The binder covers a patch of sirohydrochlorin cobaltochelatase, from the Terrabacteria group, where strands bearing aromatic side chains meet short helices and loops dotted with acidic residues.

The target sequence, possibly a single domain of the protein, is: MTKMVYSPRFARELSRVASARVDQKIYDTLDIIEAVPSIGSRNIPRMIQVEFGEGVLKMVVDPFDIFYEYFDALDTVYVYTLVFQRQAR

The binder is a nanobody of 124 residues, which starts as: EVQLVESGGRLVRTGGSLRLSCAASGFISSIPAMGWFRQAPGKEREVVAAIILVDDFTWHADFVKGRFTISRDNAKNTVYLQMNSLKPEDTAVYYCAAEALSPGGGGGDKEIYWGQGTQVTVSS

Folding the sequences together gives this model.
Amino acid sequence: MTKMVYSPRFARELSRVASARVDQKIYDTLDIIEAVPSIGSRNIPRMIQVEFGEGVLKMVVDPFDIFYEYFDALDTVYVYTLVFQRQAR
Amino acid sequence: EVQLVESGGRLVRTGGSLRLSCAASGFISSIPAMGWFRQAPGKEREVVAAIILVDDFTWHADFVKGRFTISRDNAKNTVYLQMNSLKPEDTAVYYCAAEALSPGGGGGDKEIYWGQGTQVTVSS
Repeated sequence: MTKMVYSPRFARELSRVASARVDQKIYDTLDIIEAVPSIGSRNIPRMIQVEFGEGVLKMVVDPFDIFYEYFDALDTVYVYTLVFQRQAR
Repeated sequence: EVQLVESGGRLVRTGGSLRLSCAASGFISSIPAMGWFRQAPGKEREVVAAIILVDDFTWHADFVKGRFTISRDNAKNTVYLQMNSLKPEDTAVYYCAAEALSPGGGGGDKEIYWGQGTQVTVSS
């Protein structure tokens, strides 16, 4: 069974989401990732790749991006962060 | 290419302690996760513990919970496995592993890089 692990940074950013609709979409998207961990895009901003490596995946939940990685040997998804799209660093 | 070198495996008595070390080189700055696996004779290789290097998140298999602890040094290119309260069933070859994308591989598939292993033997 795929294990979902959420970083402290992700939890903190999620707590700052003001829209209940966006909040729910984020949770729905995490359920999709749990079911199909490989679903995310490999089109990753360079700053994110530098910080988290080349294996990071992205799921879009407008106006945010969820960045995560799937570790096959552990059958584990580690969710690194939630980033506001217009604040691309 | 990632290169992993384990050390520290030896013969110990039941109830004893042992620390394994794994030095990583090559694509060190791009390794997001490392871990320890073990393989006993006639058994499949199984995960023992893992660490996510960006956050130092650690995971331990239930069969070693409370006895084994994965950690890393300040330089972030060596991981350890502290093994306490050792039992004869812990006898195995212990492998260090790193999980990262293959930099030259097609399709961007994940690869697991393995060390050569270090033997741990726990006597009655």

Numbering is sequential along each chain and follows no antibody scheme. All structures and outcomes here are computed, so experiments might tell a different story. Each round compares a variant with the running best, initially the starting design.

## Round 1: position 99

In the binder's CDR3, Glu99 lies against target Phe71 and Asp72, close to the latter's negative charge, and hydrogen-bonds to the backbone of Asp72 and Ala73. Would you expect E99M to loosen the binder's hold?

No, the predicted hold is about the same, and the change is not kept. Met99 touches target Leu74 instead. Relief from charge repulsion and a new nonpolar contact may offset the lost hydrogen bonds.

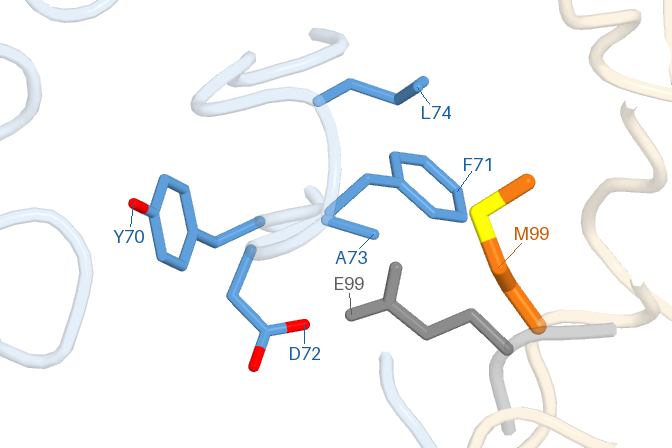
E99M beside target Phe71, Asp72, Ala73 and Leu74, with the old side chain gray, the new one orange and target residues blue. Each close-up shows one of several predicted models, with close polar atoms joined by dashes; the text follows the consensus of the predictions, so the two can differ.

## Round 2: positions 54 and 59

In CDR2, Val54 touches target Phe52 and Tyr80, while Trp59 rests on target Lys3. How does V54T/W59R affect the favourability of binding?

It is essentially unaffected in the prediction, so neither change stays. Both residues keep their neighbours and add hydrogen bonds, Thr54 to target Tyr80 and Arg59 to target Thr76. These bonds may only repay the cost of taking polar groups out of water.

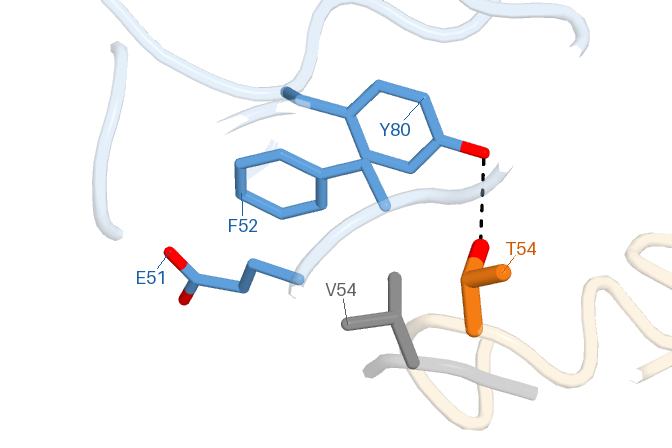
V54T beside target Glu51, Phe52 and Tyr80.

## Round 3: position 101

Leu101 in CDR3 leans on the target loop at Glu54 and Gly55. Does L101Q make the binder stick better?

No, predicted binding stays roughly where it was, and leucine remains. Glutamine touches the same residues, suggesting that this contact does not depend on a hydrophobic side chain.

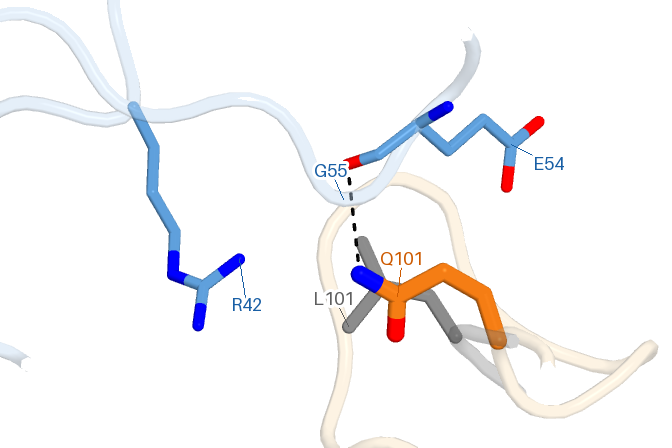
L101Q with target Arg42, Glu54 and Gly55.

## Round 4: position 55

Asp55 in CDR2 sits against target Tyr78 and hydrogen-bonds to it. Would D55N loosen the hold?

Yes, the modelled hold loosens, and the change is dropped. The variant cannot be placed reliably on the target, so its contacts offer no explanation.

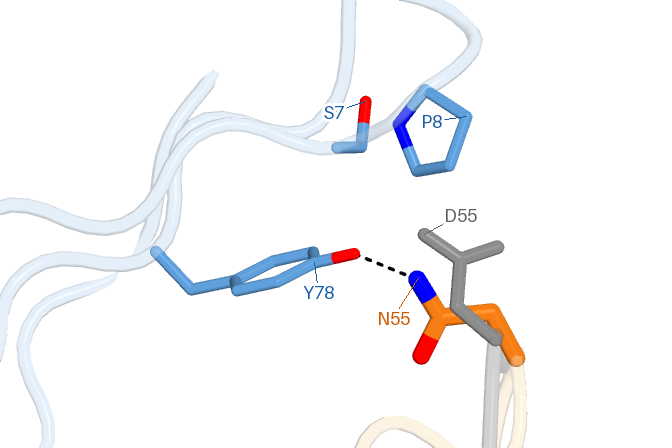
D55N near target Ser7, Pro8 and Tyr78.

## Round 5: position 99

Binder Glu99 still touches target Phe71 and bonds to the backbone of Asp72 and Ala73. What does E99V do to the favourability of binding?

It goes down in the prediction, and glutamate stays. The variant's position on the target is uncertain. Since methionine is tolerated, valine's short, branched shape is a likelier cause than the missing charge.

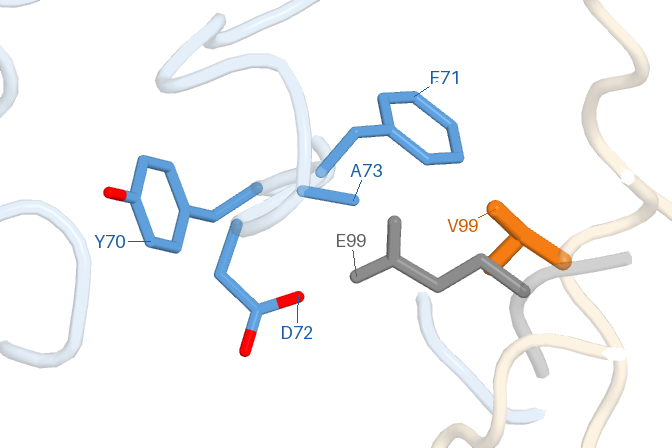
E99V with target Tyr70, Phe71, Asp72 and Ala73.

## Round 6: position 112

Ile112 in CDR3 contacts target Ala73. Does I112L improve binding?

No, computed binding is about level, so isoleucine is retained. Leucine also reaches target Ala73, and this small nonpolar contact seems indifferent to where the side chain branches.

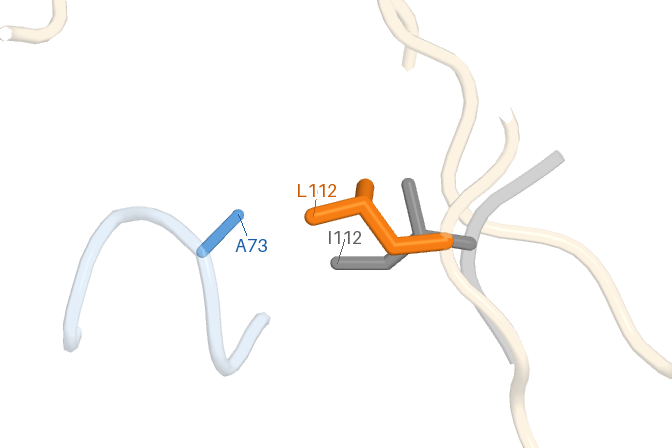
I112L next to target Ala73.

## Round 7: position 55

Given the hydrogen bond from binder Asp55 to target Tyr78, would you expect D55T to weaken the grip?

No, the predicted grip is much the same, and the running best stands. Thr55 loses the bond but lies against target Tyr78 and Tyr80, which may compensate. Loss of charge alone is therefore unlikely to explain the asparagine result.

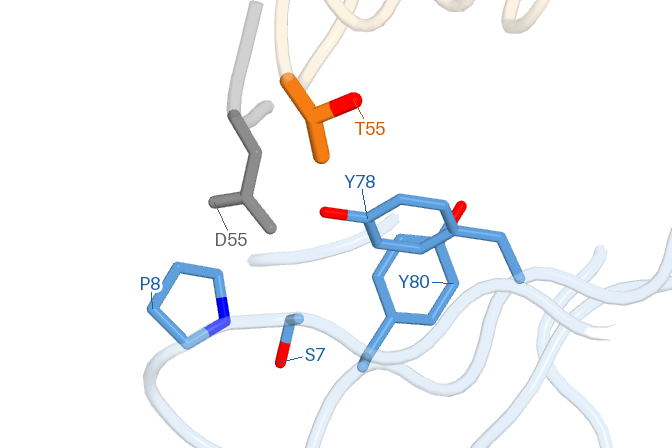
D55T near target Ser7, Pro8, Tyr78 and Tyr80.

## Round 8: position 108

Gly108 in CDR3 hydrogen-bonds through its backbone to target Arg42. How does G108D affect the energetics of binding?

They hardly move in the model, and glycine stays. Asp108 meets target Arg42 in a salt bridge, but this replaces the backbone bond and may be an even trade.

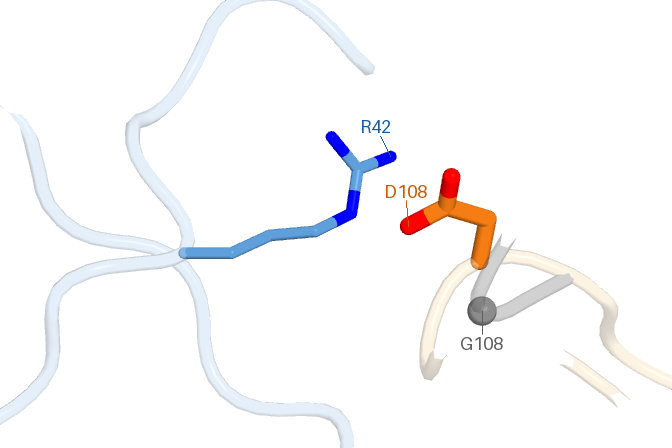
G108D beside target Arg42.

## Round 9: position 33

Ala33 in CDR1 touches target Phe71. Does A33L help the binder stick?

Yes, predicted binding improves greatly, and this variant becomes the running best. Leu33 reaches both Phe71 and Leu74 on the target, although binder Leu101 loses touch with target Gly55. The larger side chain probably fills hydrophobic space that alanine leaves empty.

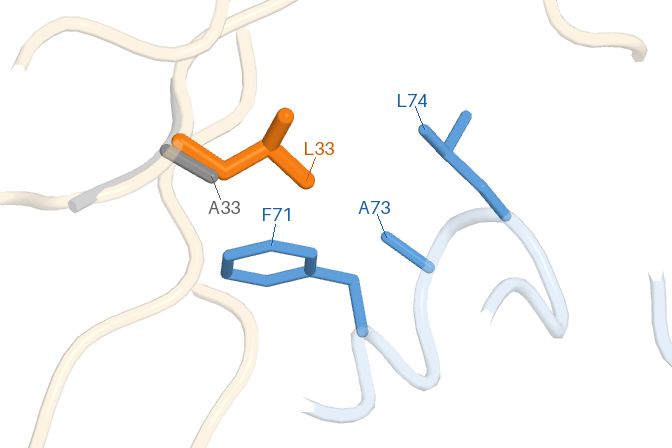
A33L with target Phe71, Ala73 and Leu74.

## Round 10: position 108

In the running best, binder Gly108 only grazes target Arg42. Would G108Y loosen the hold?

No, the computed hold is about unchanged, and tyrosine is not adopted. It rests against target Arg42, but as with aspartate, side-chain contact there appears to add little.

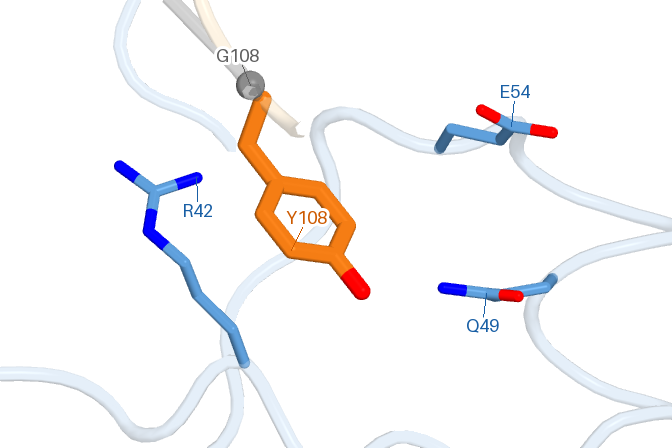
G108Y near target Arg42, Gln49 and Glu54.

## Round 11: position 32

Pro32 in CDR1 sits against target Glu69 and Phe71. How does the favourability of binding respond to P32L?

It is predicted to fall, so the change is discarded. Leu32 only brushes those residues, though binder Glu99 gains contact with target Ala73. Leucine may fit poorly here while offering nothing to the neighbouring acid.

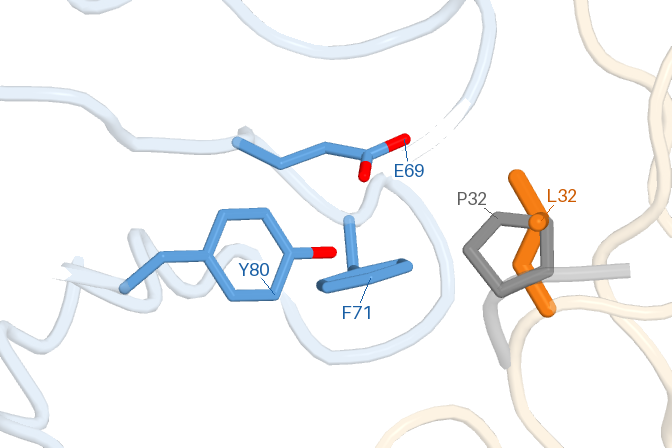
P32L beside target Glu69, Phe71 and Tyr80.

## Round 12: position 33

Binder Leu33 spans target Phe71 and Leu74. Does L33I make for better binding?

No, modelled binding gets worse, and leucine stays. Isoleucine keeps the contact with target Phe71 but misses Leu74. Branching nearer the backbone probably puts its bulk where it cannot bridge the two.

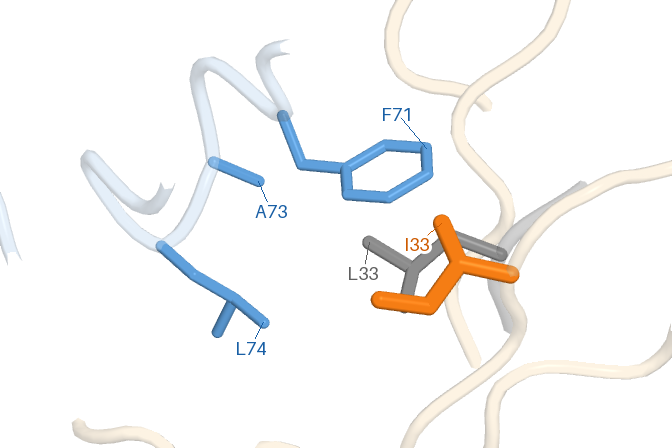
L33I with target Phe71, Ala73 and Leu74.

## Round 13: position 52

Ile52 in CDR2 lies against target Phe71 and Tyr78. Would you expect I52E to weaken the hold?

Yes, the predicted hold is far weaker, and the change is rejected. No dependable arrangement of the complex emerges. A plausible cause is the cost of burying a negative charge against aromatic rings.

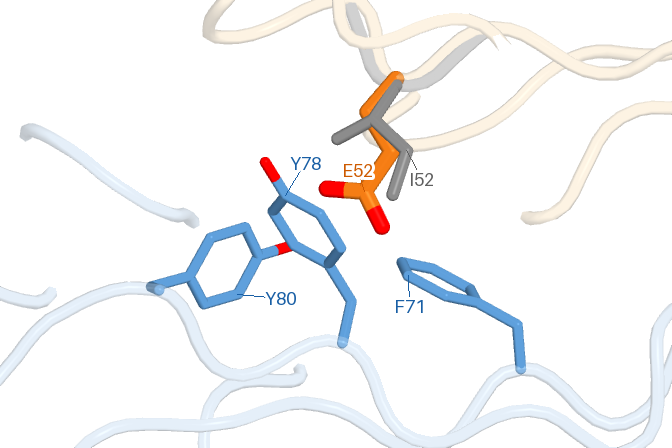
I52E, laid onto the earlier design's pose, with target Phe71, Tyr78 and Tyr80.

## Round 14: position 32

Binder Pro32 still contacts target Glu69 and Phe71. What does P32K do to the favourability of binding?

It goes up in the prediction, and Lys32 joins Leu33 in the running best. The lysine keeps contact with target Phe71, forms a salt bridge with Glu69 and hydrogen-bonds to the target backbone at Phe52 and Glu54. Binder Lys110 also gains contact with target Phe71. Unlike leucine, lysine offers both a nonpolar stem and a positive tip, which likely suits this mixed surface.

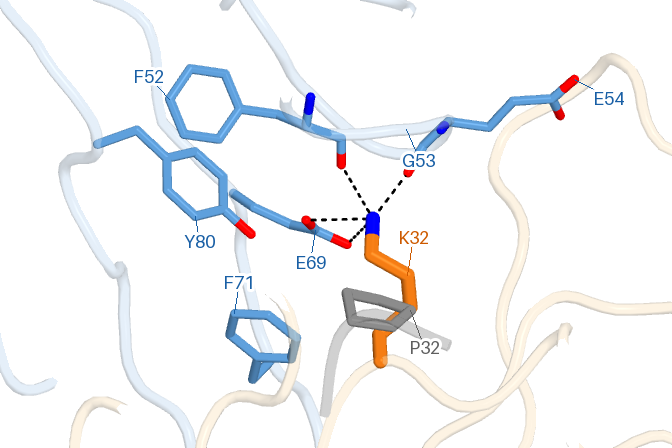
P32K among target Phe52, Glu54, Glu69 and Phe71.

## Round 15: positions 101 and 112

In CDR3, Leu101 now touches target Glu54, and Ile112 touches target Asp72 and Ala73. Does L101R/I112M make the binder stick better?

No, predicted binding worsens, and neither change is kept. Arg101 contacts target Glu54 and Gly55, bonds to the Tyr70 backbone and forms a salt bridge with Glu69, while Met112 scarcely reaches target Ala73. Binder Lys110 loses its own bridge to target Glu69 and its contact with Phe71, and binder Gly107 loses a backbone bond to target Arg42. Binder Glu99 also comes near the like charge of target Asp72.

These costs may outweigh new contacts from binder Leu33 and Trp59 to target Ala73 and Leu74, respectively. Arginine may be competing with Lys110, but neither change is tested alone.

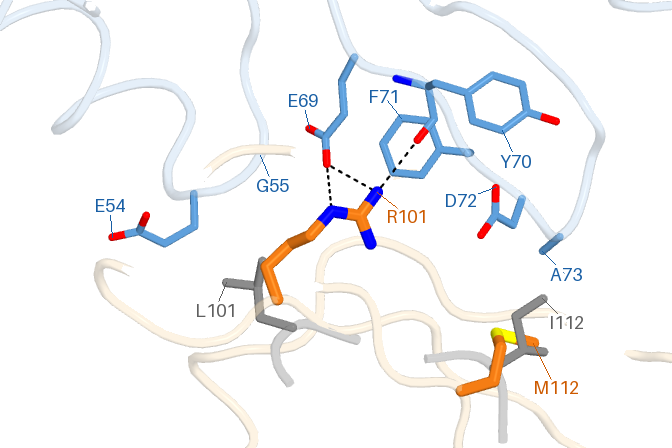
L101R/I112M with target Glu54, Glu69, Tyr70, Asp72 and Ala73.

## Round 16: positions 52 and 59

Binder Ile52 rests on target Phe71 and Tyr78, and binder Trp59 on target Lys3. Would I52F/W59Y loosen the hold?

No, it tightens the modelled hold, and both changes enter the running best. Binder Phe52 keeps isoleucine's partners and adds target Leu74, while Tyr59 stays against target Lys3 and gains a hydrogen bond to it. Fuller hydrophobic packing and the new bond could each help, but their shares cannot be separated.

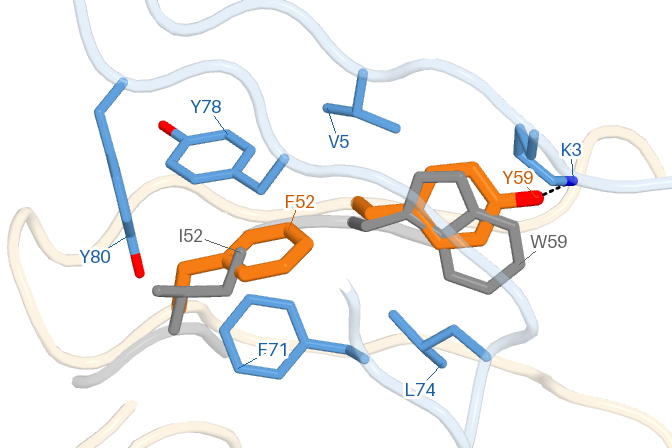
I52F/W59Y with target Lys3, Phe71, Leu74 and Tyr78.

## Round 17: positions 32 and 50

Binder Lys32 engages target Glu69, Phe71 and the nearby backbone, while Ala50 in CDR2 touches target Leu74. How does K32L/A50V affect the favourability of binding?

It drops sharply in the prediction, and the running best stands. Leu32 retains only target Phe71, and Val50 makes no consistent contact. Binder Phe37 loses target Ala73, and binder Val47 and Phe52 lose target Leu74, although that phenylalanine gains target Val5 and binder Lys110 settles against target Glu69. Losing lysine's polar bonds probably hurts, and valine may crowd its neighbours off the target, but the two effects are not isolated.

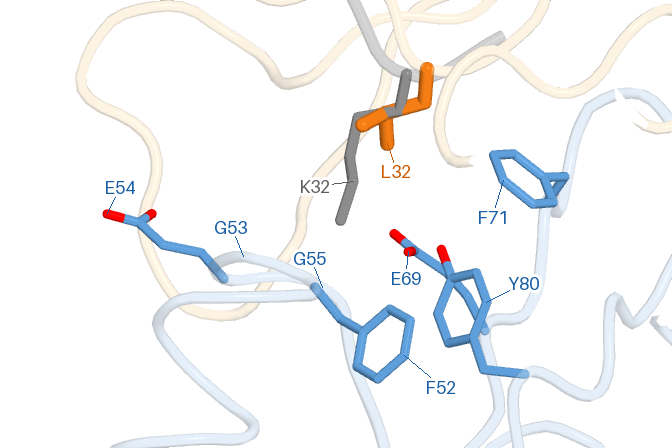
K32L near target Phe52, Glu54, Glu69 and Phe71.

## What the target wants

The best design of the series comes from round 16. It carries P32K/A33L/I52F/W59Y and is predicted to bind far better than the start, with a confidently modelled interface.

Its sequence is: EVQLVESGGRLVRTGGSLRLSCAASGFISSIKLMGWFRQAPGKEREVVAAIFLVDDFTYHADFVKGRFTISRDNAKNTVYLQMNSLKPEDTAVYYCAAEALSPGGGGGDKEIYWGQGTQVTVSS

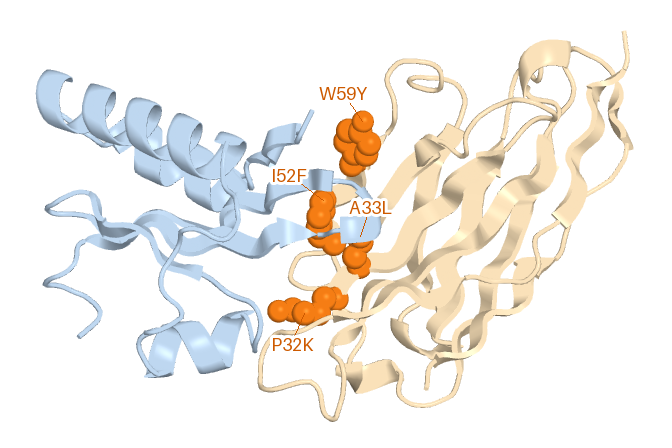
The whole final complex, with the target pale blue, the binder pale orange and the side chains that differ from the start as orange spheres.

The predictions favor close hydrophobic coverage of target Phe71, Leu74 and Tyr78. Leucine at binder position 33 gives the clearest gain, outdoing both alanine and isoleucine. Binder position 52 suits a large nonpolar residue, with phenylalanine favored when accompanied by Tyr59. Binder Ala50 and framework residues Phe37 and Val47 complete the cover over target Ala73 and Leu74.

Around this core, the predictions favor lysine at binder position 32, sharing target Glu69 with binder Lys110. Binder position 99 accepts the long side chains of glutamate or methionine, and position 55 accepts aspartate or threonine. Added contacts at position 108 bring no evident benefit.

The changes to avoid, on these predictions, are glutamate at binder position 52, leucine at 32 (especially with valine at 50), asparagine at 55, valine at 99 and the L101R/I112M pair. A new hydrogen bond or salt bridge is not enough by itself, and seems most useful when the existing contacts around target Phe71 are preserved.